# Mutations at the interface between a nanobody and an acyl carrier protein

The target is an acyl carrier protein from Sphingobium: MARGGDIGMADVAALFADVFGIPAETVESATSADDVGTWDSMGHLVLIQTIEERFRITLEMNEMFEIVDAGSALTVLQRHGASGHA

The starting binder is a nanobody (VHH): QVQLQESGGGLVQAGGSLRLSCAASGRTVSDLDMGWFRQAPGKEREFVAAVYVILGITYYADSVKGRFTISRDNAKNTVFLQMNSLKPEDTAVYYCAGNDKRTLSARPSAFDYWGKGTQVTVSS

Predicted structure:
């Protein structure tokens, strides 16, 4: 796929705002659970569920654990977006 | 204030088994995400296995999946790592780790409490 830009950091920032209740403009690639108090284990599972529902994909267990910050979330989303299938 | 003490390491032949124990004090292991990491000389500390408070989720590194089992014994306030079918590449210092932030992570940086480690040596 030439463009992972169907899904970009703006999409991740909106996702984080919806799930964690933080302002989208504060989200950076390095934004992690250390920066986000609502990103506990339940918040993580809600994040995974929201990703799966919004993007109509199924994440593998290793992908759930690969997501540790906004940057890694973007990487995982772009990996699935390139395939176009769920 | 949380203290973790590993035991059960030693020398074992390839194909053998060992059971590591991690006794905790200061907190109840059922209230912590608990994990095992290992470090071979000259290498970075790597994730082995963890058990998380939420839903009792267990997660294993691909290199140990199917051979190692993490478990808790709440009555003993202890976490175990049963290691079967051991290989020479499993040789490392094994560390028990804990985290009360309860985020789902297998990264060493997500764990706040660490034991001193126990040596496991697998001879060929």
């Amino acid at each position: 796929m030439a463009r992972g830009g169907d899904i970009g950091m703006a999409d991740v920032a909106a996702l984080f705002a919806d799930v964690f209740g933080i302002p989208a403009e504060t989200v950076e690639s390095a934004t992690s659970a250390d920066d986000v108090g609502t990103w506990d284990s339940m918040g993580h599972l809600v994040l995974i569920q929201t990703i799966e529902e919004r993007f109509r994909i199924t994440l593998e267990m290793n992908e759930m654990f690969e997501i540790v910050d906004a940057g890694s979330a973007l990487t995982v989303l772009q990996r699935h977006g390139a395939s176009g299938h769920a | 204030q949380v203290q973790l003490q590993e035991s059960g390491g030693g020398l074992v032949q390839a194909g053998g088994s060992l059971r590591l124990s991690c006794a905790a004090s200061g907190r109840t292991v059922s209230d912590l995400d608990m994990g095992w990491f290992r470090q071979a000389p000259g290498k970075e500390r790597e994730f082995v296995a963890a058990v998380y408070v939420i839903l009792g989720i267990t997660y294993y590194a691909d290199s140990v999946k199917g051979r190692f089992t993490i478990s808790r014994d709440n009555a003993k306030n202890t976490v175990f790592l049963q290691m079967n079918s051991l290989k020479p590449e499993d040789t490392a210092v094994y560390y028990c780790a804990g985290n009360d932030k309860r985020t789902l992570s297998a990264r060493p940086s997500a764990f706040d409490y660490w034991g001193k480690g126990t040596q496991v040596t697998v001879s060929s």

The site comprises a helical stretch of the target bearing S41, M42, H44 and L45, another bearing M61, N62, M64 and F65, and loops that supply A33, D34, D40 and V68. In the starting design, CDR2 of the nanobody places Y52 on F65, I54 on S41, M42 and L45, and Y59 on M61, N62 and F65. In CDR3, K101 forms a salt bridge with D34, R102 and T103 make backbone hydrogen bonds to S41, L104 lies against S41, H44, L45 and F65, and R107 rests on V68.

All structures and effects on binding described here come from computation, and none from experiment. Each mutant is built from, and compared with, the best design at that point, called the reference. Mutations are always in the nanobody, and residues are numbered sequentially along each chain rather than by an antibody scheme.

## CDR3 and the surface around S41

L104M is predicted to diminish binding sharply. The original leucine sits between the target's helices, touching S41, H44, L45 and F65. Methionine is also hydrophobic, but is longer, unbranched and more flexible, and may be harder to hold in place in this setting. The mutant has no reliable pose, so its contacts cannot settle the matter.

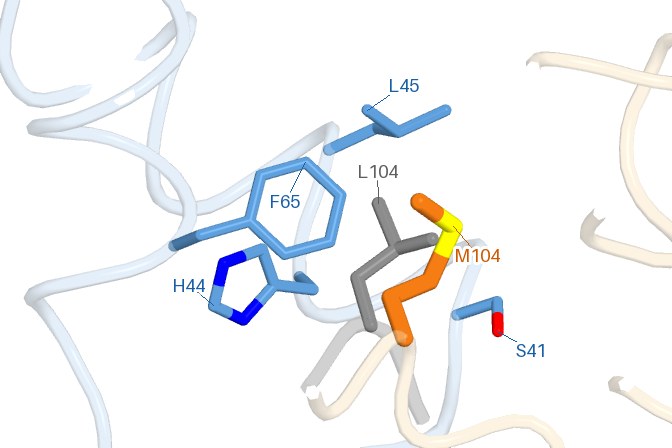
L104M laid onto the reference pose beside S41, H44, L45 and F65, with the old side chain in gray, the new one in orange and target residues in blue. Throughout, dashed lines are the polar contacts of just the one model drawn; the discussion ignores those that don't recur across predictions.

For Y52G + I54F + L104I, the prediction is a large loss of binding. Glycine removes the ring that lay on the target's F65, phenylalanine adds bulk where I54 met S41, M42 and L45, and isoleucine moves the branch of residue 104 next to the backbone. No convincing complex forms in the model, and the blame cannot be divided among the mutations.

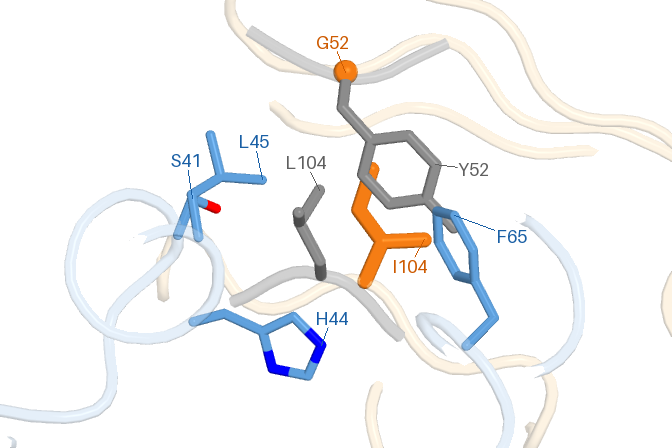
L104I and Y52G laid onto the reference pose, with target residues S41, H44, L45 and F65.

I57Y + L104W + R107Y is also predicted to diminish binding greatly. Aromatic rings replace I57, which only grazed L45 and F65, L104 between the helices, and R107 on V68. Crowding is a plausible cause, particularly from tryptophan, but the pose is uncertain and no single ring can be held responsible.

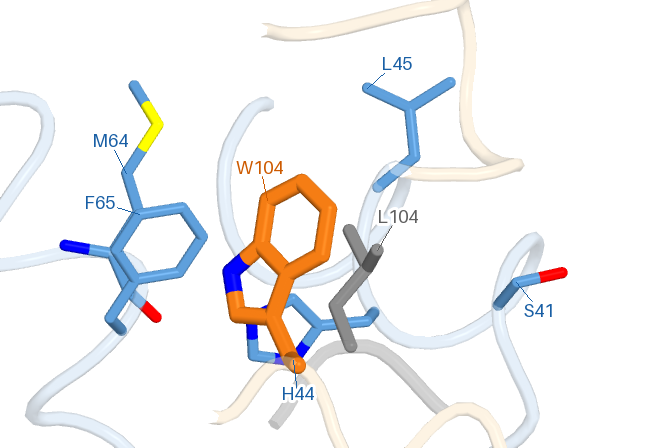
L104W among the target's S41, H44, L45, M64 and F65.

K101R + R102D + L104M is predicted to boost binding, and becomes the reference. M104 covers the same target residues as leucine did. D102 retains the backbone-to-backbone hydrogen bond with S41 and adds one through its side chain, although it brings a negative charge near the target's D40. R101 only brushes D34, where lysine made a salt bridge, and T103 loses its backbone bond to S41.

Since L104M alone is unfavorable, the mutations at 101 and 102, singly or together, appear to change how methionine is accommodated. One possibility is that the new bond to S41 steadies the loop.

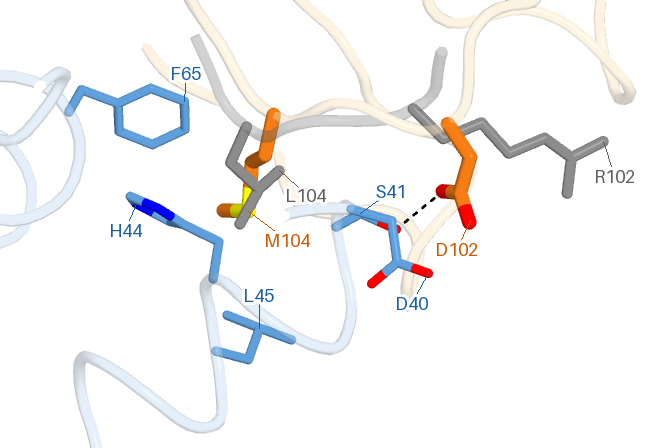
L104M and R102D beside the target's D40, S41, H44, L45 and F65.

With D102N, predicted binding falls steeply. Asparagine has nearly the shape of aspartate and removes the like-charge pairing with the target's D40, yet it keeps only the backbone bond to S41. The lost side-chain hydrogen bond therefore seems to be worth more than the relief from repulsion, consistent with a carboxylate being a stronger acceptor than an amide.

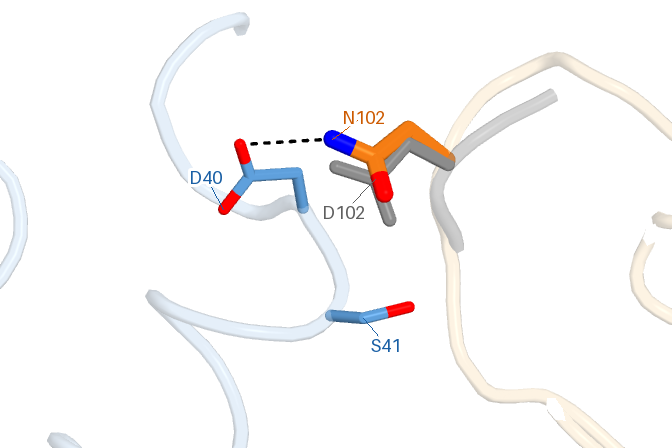
D102N next to the target's D40 and S41.

T103I is predicted to boost binding and is carried forward. Threonine made only glancing contact with the target's W39 and S41, whereas isoleucine settles on A33. It preserves the branching of threonine while presenting a larger, wholly nonpolar surface to the alanine methyl group. R101 now also forms a salt bridge with D34, so the benefit may come partly from a better-seated loop.

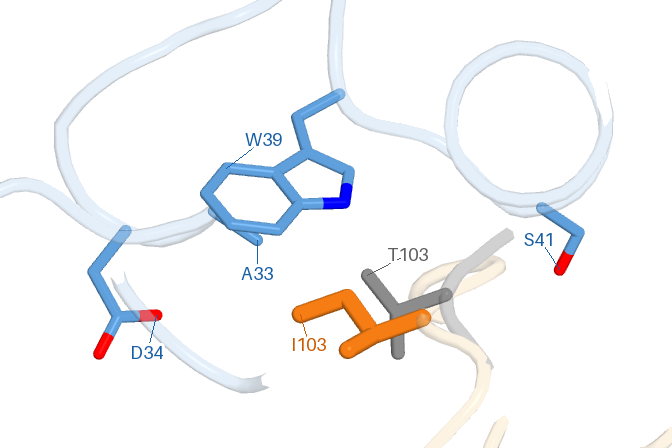
T103I with target residues A33, D34, W39 and S41.

## CDR2 and the target's helices

A large drop in binding is predicted for Y59W. The tyrosine spans M61, N62 and F65 of the target, offering a ring to the nonpolar side chains and a hydroxyl that suits a polar neighbor. Tryptophan remains aromatic but is wider and lacks that hydroxyl. The model cannot place this mutant with confidence, which suggests that aromatic character alone is insufficient.

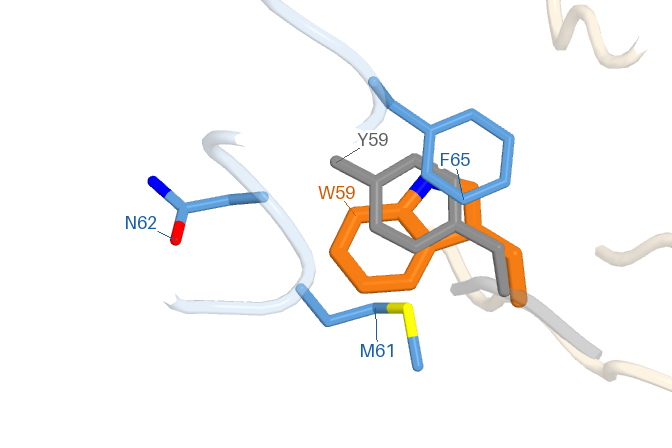
Y59W beside the target's M61, N62 and F65.

I54G leaves predicted binding essentially unchanged, and the reference is kept. The isoleucine was lying on the target's S41 and L45, while glycine scarcely reaches S41. The nanobody's neighboring L55 takes over both contacts and I57 gains one with M61, although I57 and M104 lose their packing on L45. This rearrangement probably offsets the missing side chain, implying that the patch can be covered from more than one CDR2 position.

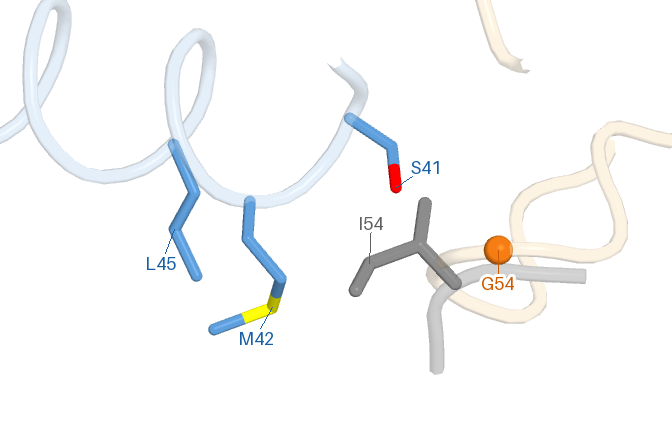
I54G near the target's S41, M42 and L45.

Y52D is predicted to diminish binding severely. A ring that lay against the target's F65 gives way to a short, charged side chain, and no dependable pose results. Aspartate offers little nonpolar surface and is costly to remove from water, so it is probably a poor partner for phenylalanine.

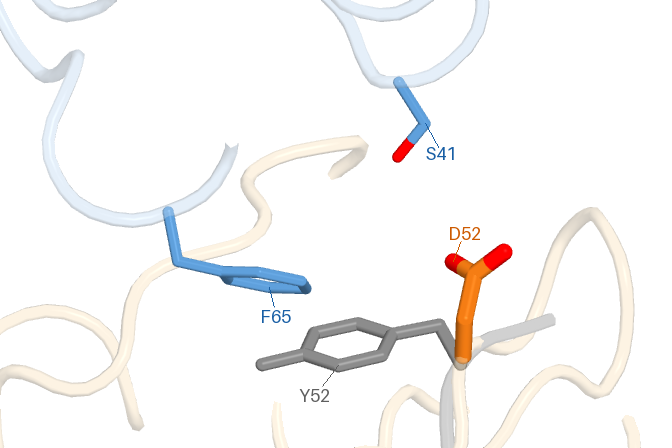
Y52D laid onto the reference pose, with target residues S41 and F65.

## Both loops around F65 and the neighboring surface

Y52T + S105D + R107Q brings a large predicted loss of binding. Threonine removes the ring from the target's F65, aspartate puts a charge where S105 just reached that same residue, and glutamine shortens the side chain resting on V68. The pose is unresolved and the effects cannot be separated, though the result agrees with the other mutants lacking Y52.

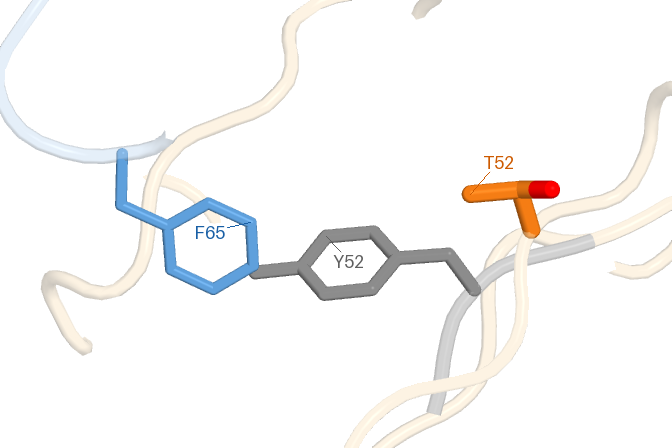
Y52T beside the target's F65.

D100K + D102N + M104F is likewise predicted to diminish binding greatly. D100 has no stable contact with the target, so reversing its charge may act indirectly, if at all. Phenylalanine puts a rigid ring in the space M104 occupied among S41, H44, L45 and F65. The mutant lacks a credible pose, but D102N is very unfavorable alone, so little can be concluded about the other mutations.

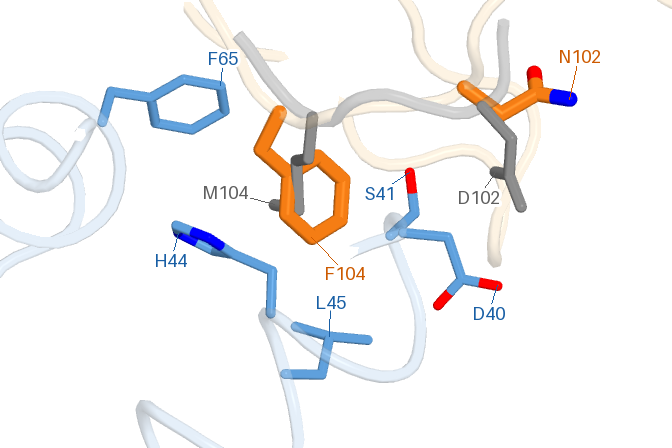
M104F and D102N with target residues D40, S41, H44, L45 and F65.

Predicted binding is much weaker with A106I. Alanine lay at the edge of the target's F65, and isoleucine packs directly on it. An added hydrophobic contact would ordinarily be expected to help, so the contacts do not explain the result. The bulky, branched residue may strain CDR3.

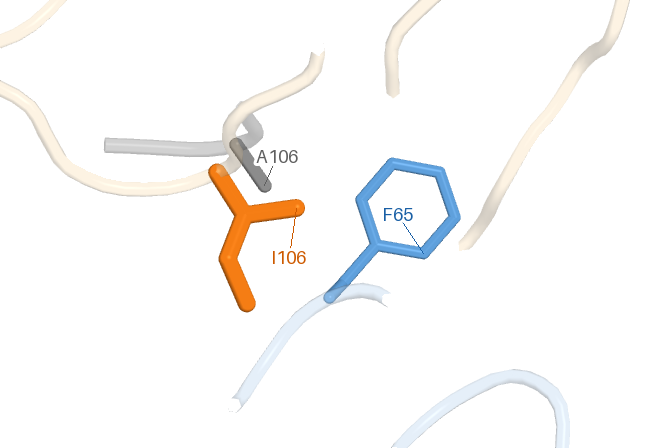
A106I against the target's F65.

Y59W + M104P + S105G is predicted to diminish binding drastically, and yields no trustworthy pose. Y59W already has a large cost by itself at M61, N62 and F65. In addition, proline shortens and constrains the residue between the target's helices, while glycine loosens the adjacent backbone near F65. Either could disturb CDR3, but neither is tested separately.

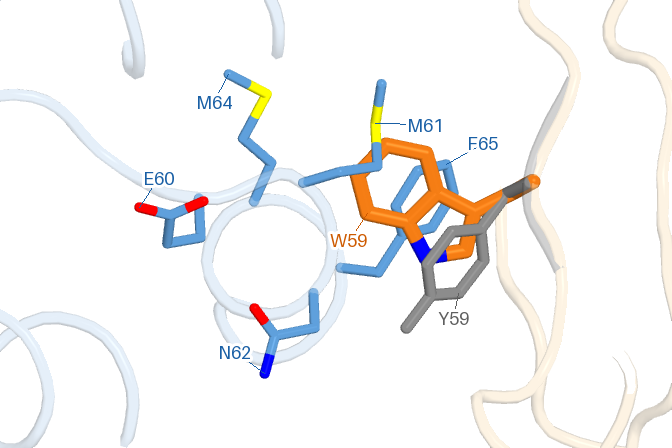
Y59W laid onto the reference pose, with target residues E60, M61, N62, M64 and F65.

## The A33 loop and the patch around L45

I103E causes a steep decline in predicted binding. The packing on the target's A33 disappears, and glutamate places a negative charge close to D34. R101 loses its salt bridge to D34, and M104 gains a backbone hydrogen bond to S41 but comes away from H44. Repulsion and lost nonpolar contact probably both contribute. Unlike D102, this acid makes no hydrogen bond to pay for its proximity to a target aspartate.

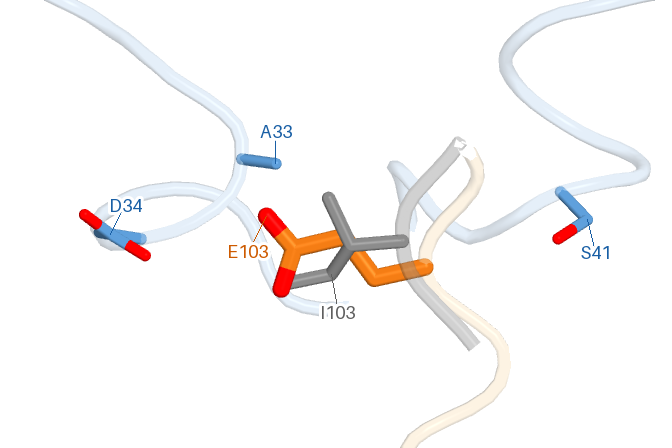
I103E near the target's A33, D34 and S41.

L55I is predicted to boost binding, and this mutant becomes the reference. Leucine barely reached the target's L45, whereas isoleucine lies across S41, M42 and L45. In exchange, I54 gives up its packing on S41 and L45, and I57 its packing on L45. Because the isomers are the same size, the gain most likely reflects shape: branching nearer the backbone appears to seat residue 55 better on this largely hydrophobic patch.

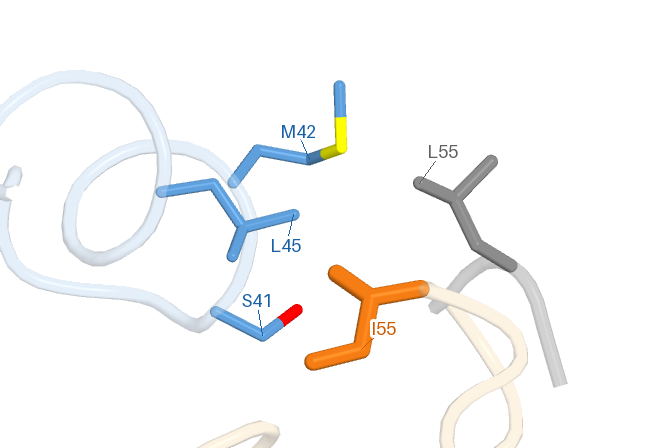
L55I at the target's S41, M42 and L45.

For I55L + I103L + S105A, a large loss of binding is predicted. L55 again only skims L45, and I54 and I57 resume contact with S41 and L45, respectively. L103 leaves A33 and, like D102, gains a backbone bond to S41, while A105 remains marginal at F65. The R101 salt bridge with D34 and the R107 contact with V68 are both lost. Undoing L55I presumably explains part of the decline, but the other mutations may add to it.

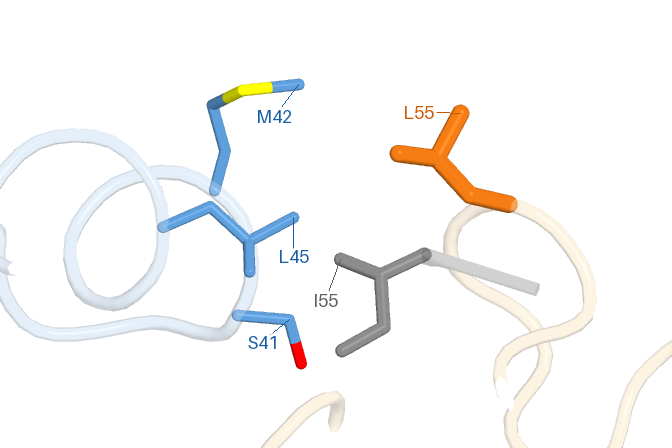
I55L with target residues S41, M42 and L45.

## The surface formed by M61, N62 and F65

Y59R is predicted to diminish binding greatly. Arginine is long and can stack on aromatic rings, but it is flexible and charged, whereas tyrosine presents a rigid face to the uncharged M61, N62 and F65. No firm pose emerges. Together with Y59W, this suggests a preference for the particular shape and polarity of tyrosine.

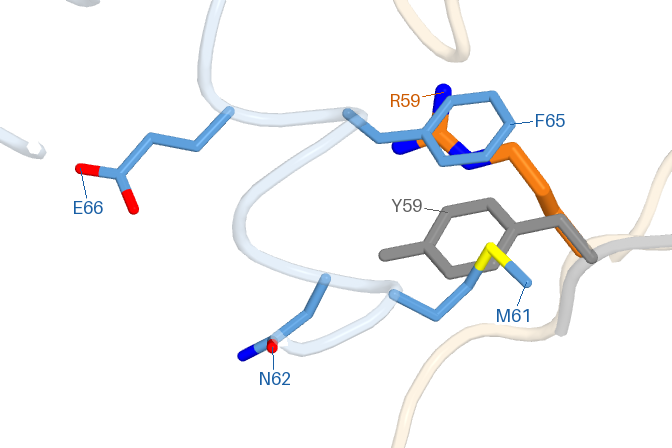
Y59R laid onto the reference pose, with target residues M61, N62, F65 and E66.

Y59S + I103T + S105T also gives far weaker predicted binding, with no well-defined complex. Serine keeps a hydroxyl but removes the ring spanning the target's M61, N62 and F65. I103T undoes the favorable mutation at A33, and S105T adds a methyl group at the fringe of F65 and V68. Lost packing at 59 and 103 is a reasonable explanation, although the individual contributions are unknown.

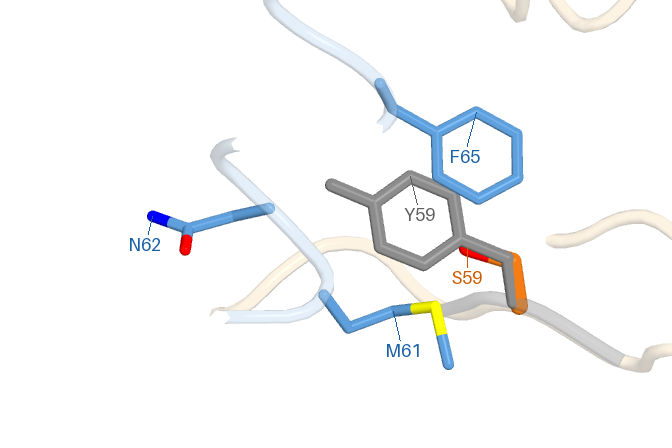
Y59S laid onto the reference pose, with target residues M61, N62 and F65.

## The resulting interface

The best design overall carries L55I + K101R + R102D + T103I + L104M. It is predicted to bind far better than the starting nanobody, and its interface is modelled with confidence.

Its sequence is: QVQLQESGGGLVQAGGSLRLSCAASGRTVSDLDMGWFRQAPGKEREFVAAVYVIIGITYYADSVKGRFTISRDNAKNTVFLQMNSLKPEDTAVYYCAGNDRDIMSARPSAFDYWGKGTQVTVSS

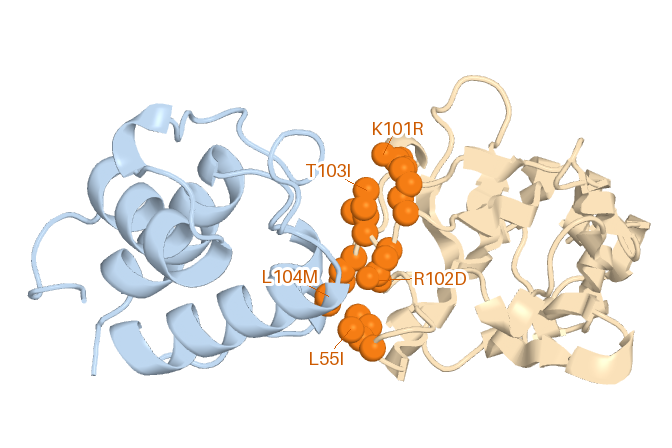
The whole final complex, with the target in pale blue, the nanobody in pale orange and the side chains that differ from the start as orange spheres.

On the target's helices, the predictions favor closely fitted nonpolar and aromatic side chains. The nanobody's Y52 lies on F65 and Y59 on M61, N62 and F65, and every mutant that replaces either tyrosine fares much worse. Isoleucine is preferred to leucine at 55, where it covers S41, M42 and L45. I54 ends up on M42, and its side chain is dispensable at least when residue 55 is leucine. Position 104 needs a hydrophobic chain reaching S41, H44, L45 and F65, with methionine favored only in the company of R101 and D102.

Toward the target's loops, the predictions favor an aspartate at 102 that hydrogen-bonds to S41 despite the nearby D40, and an isoleucine at 103 on A33. R101 pairs with D34 and R107 rests on V68, though neither is tested alone. The computed results argue against an acid at 52 or 103, an amide at 102, and a bulky branched residue at 106. They also give no support to rings or proline at 104, although these appear only alongside other mutations.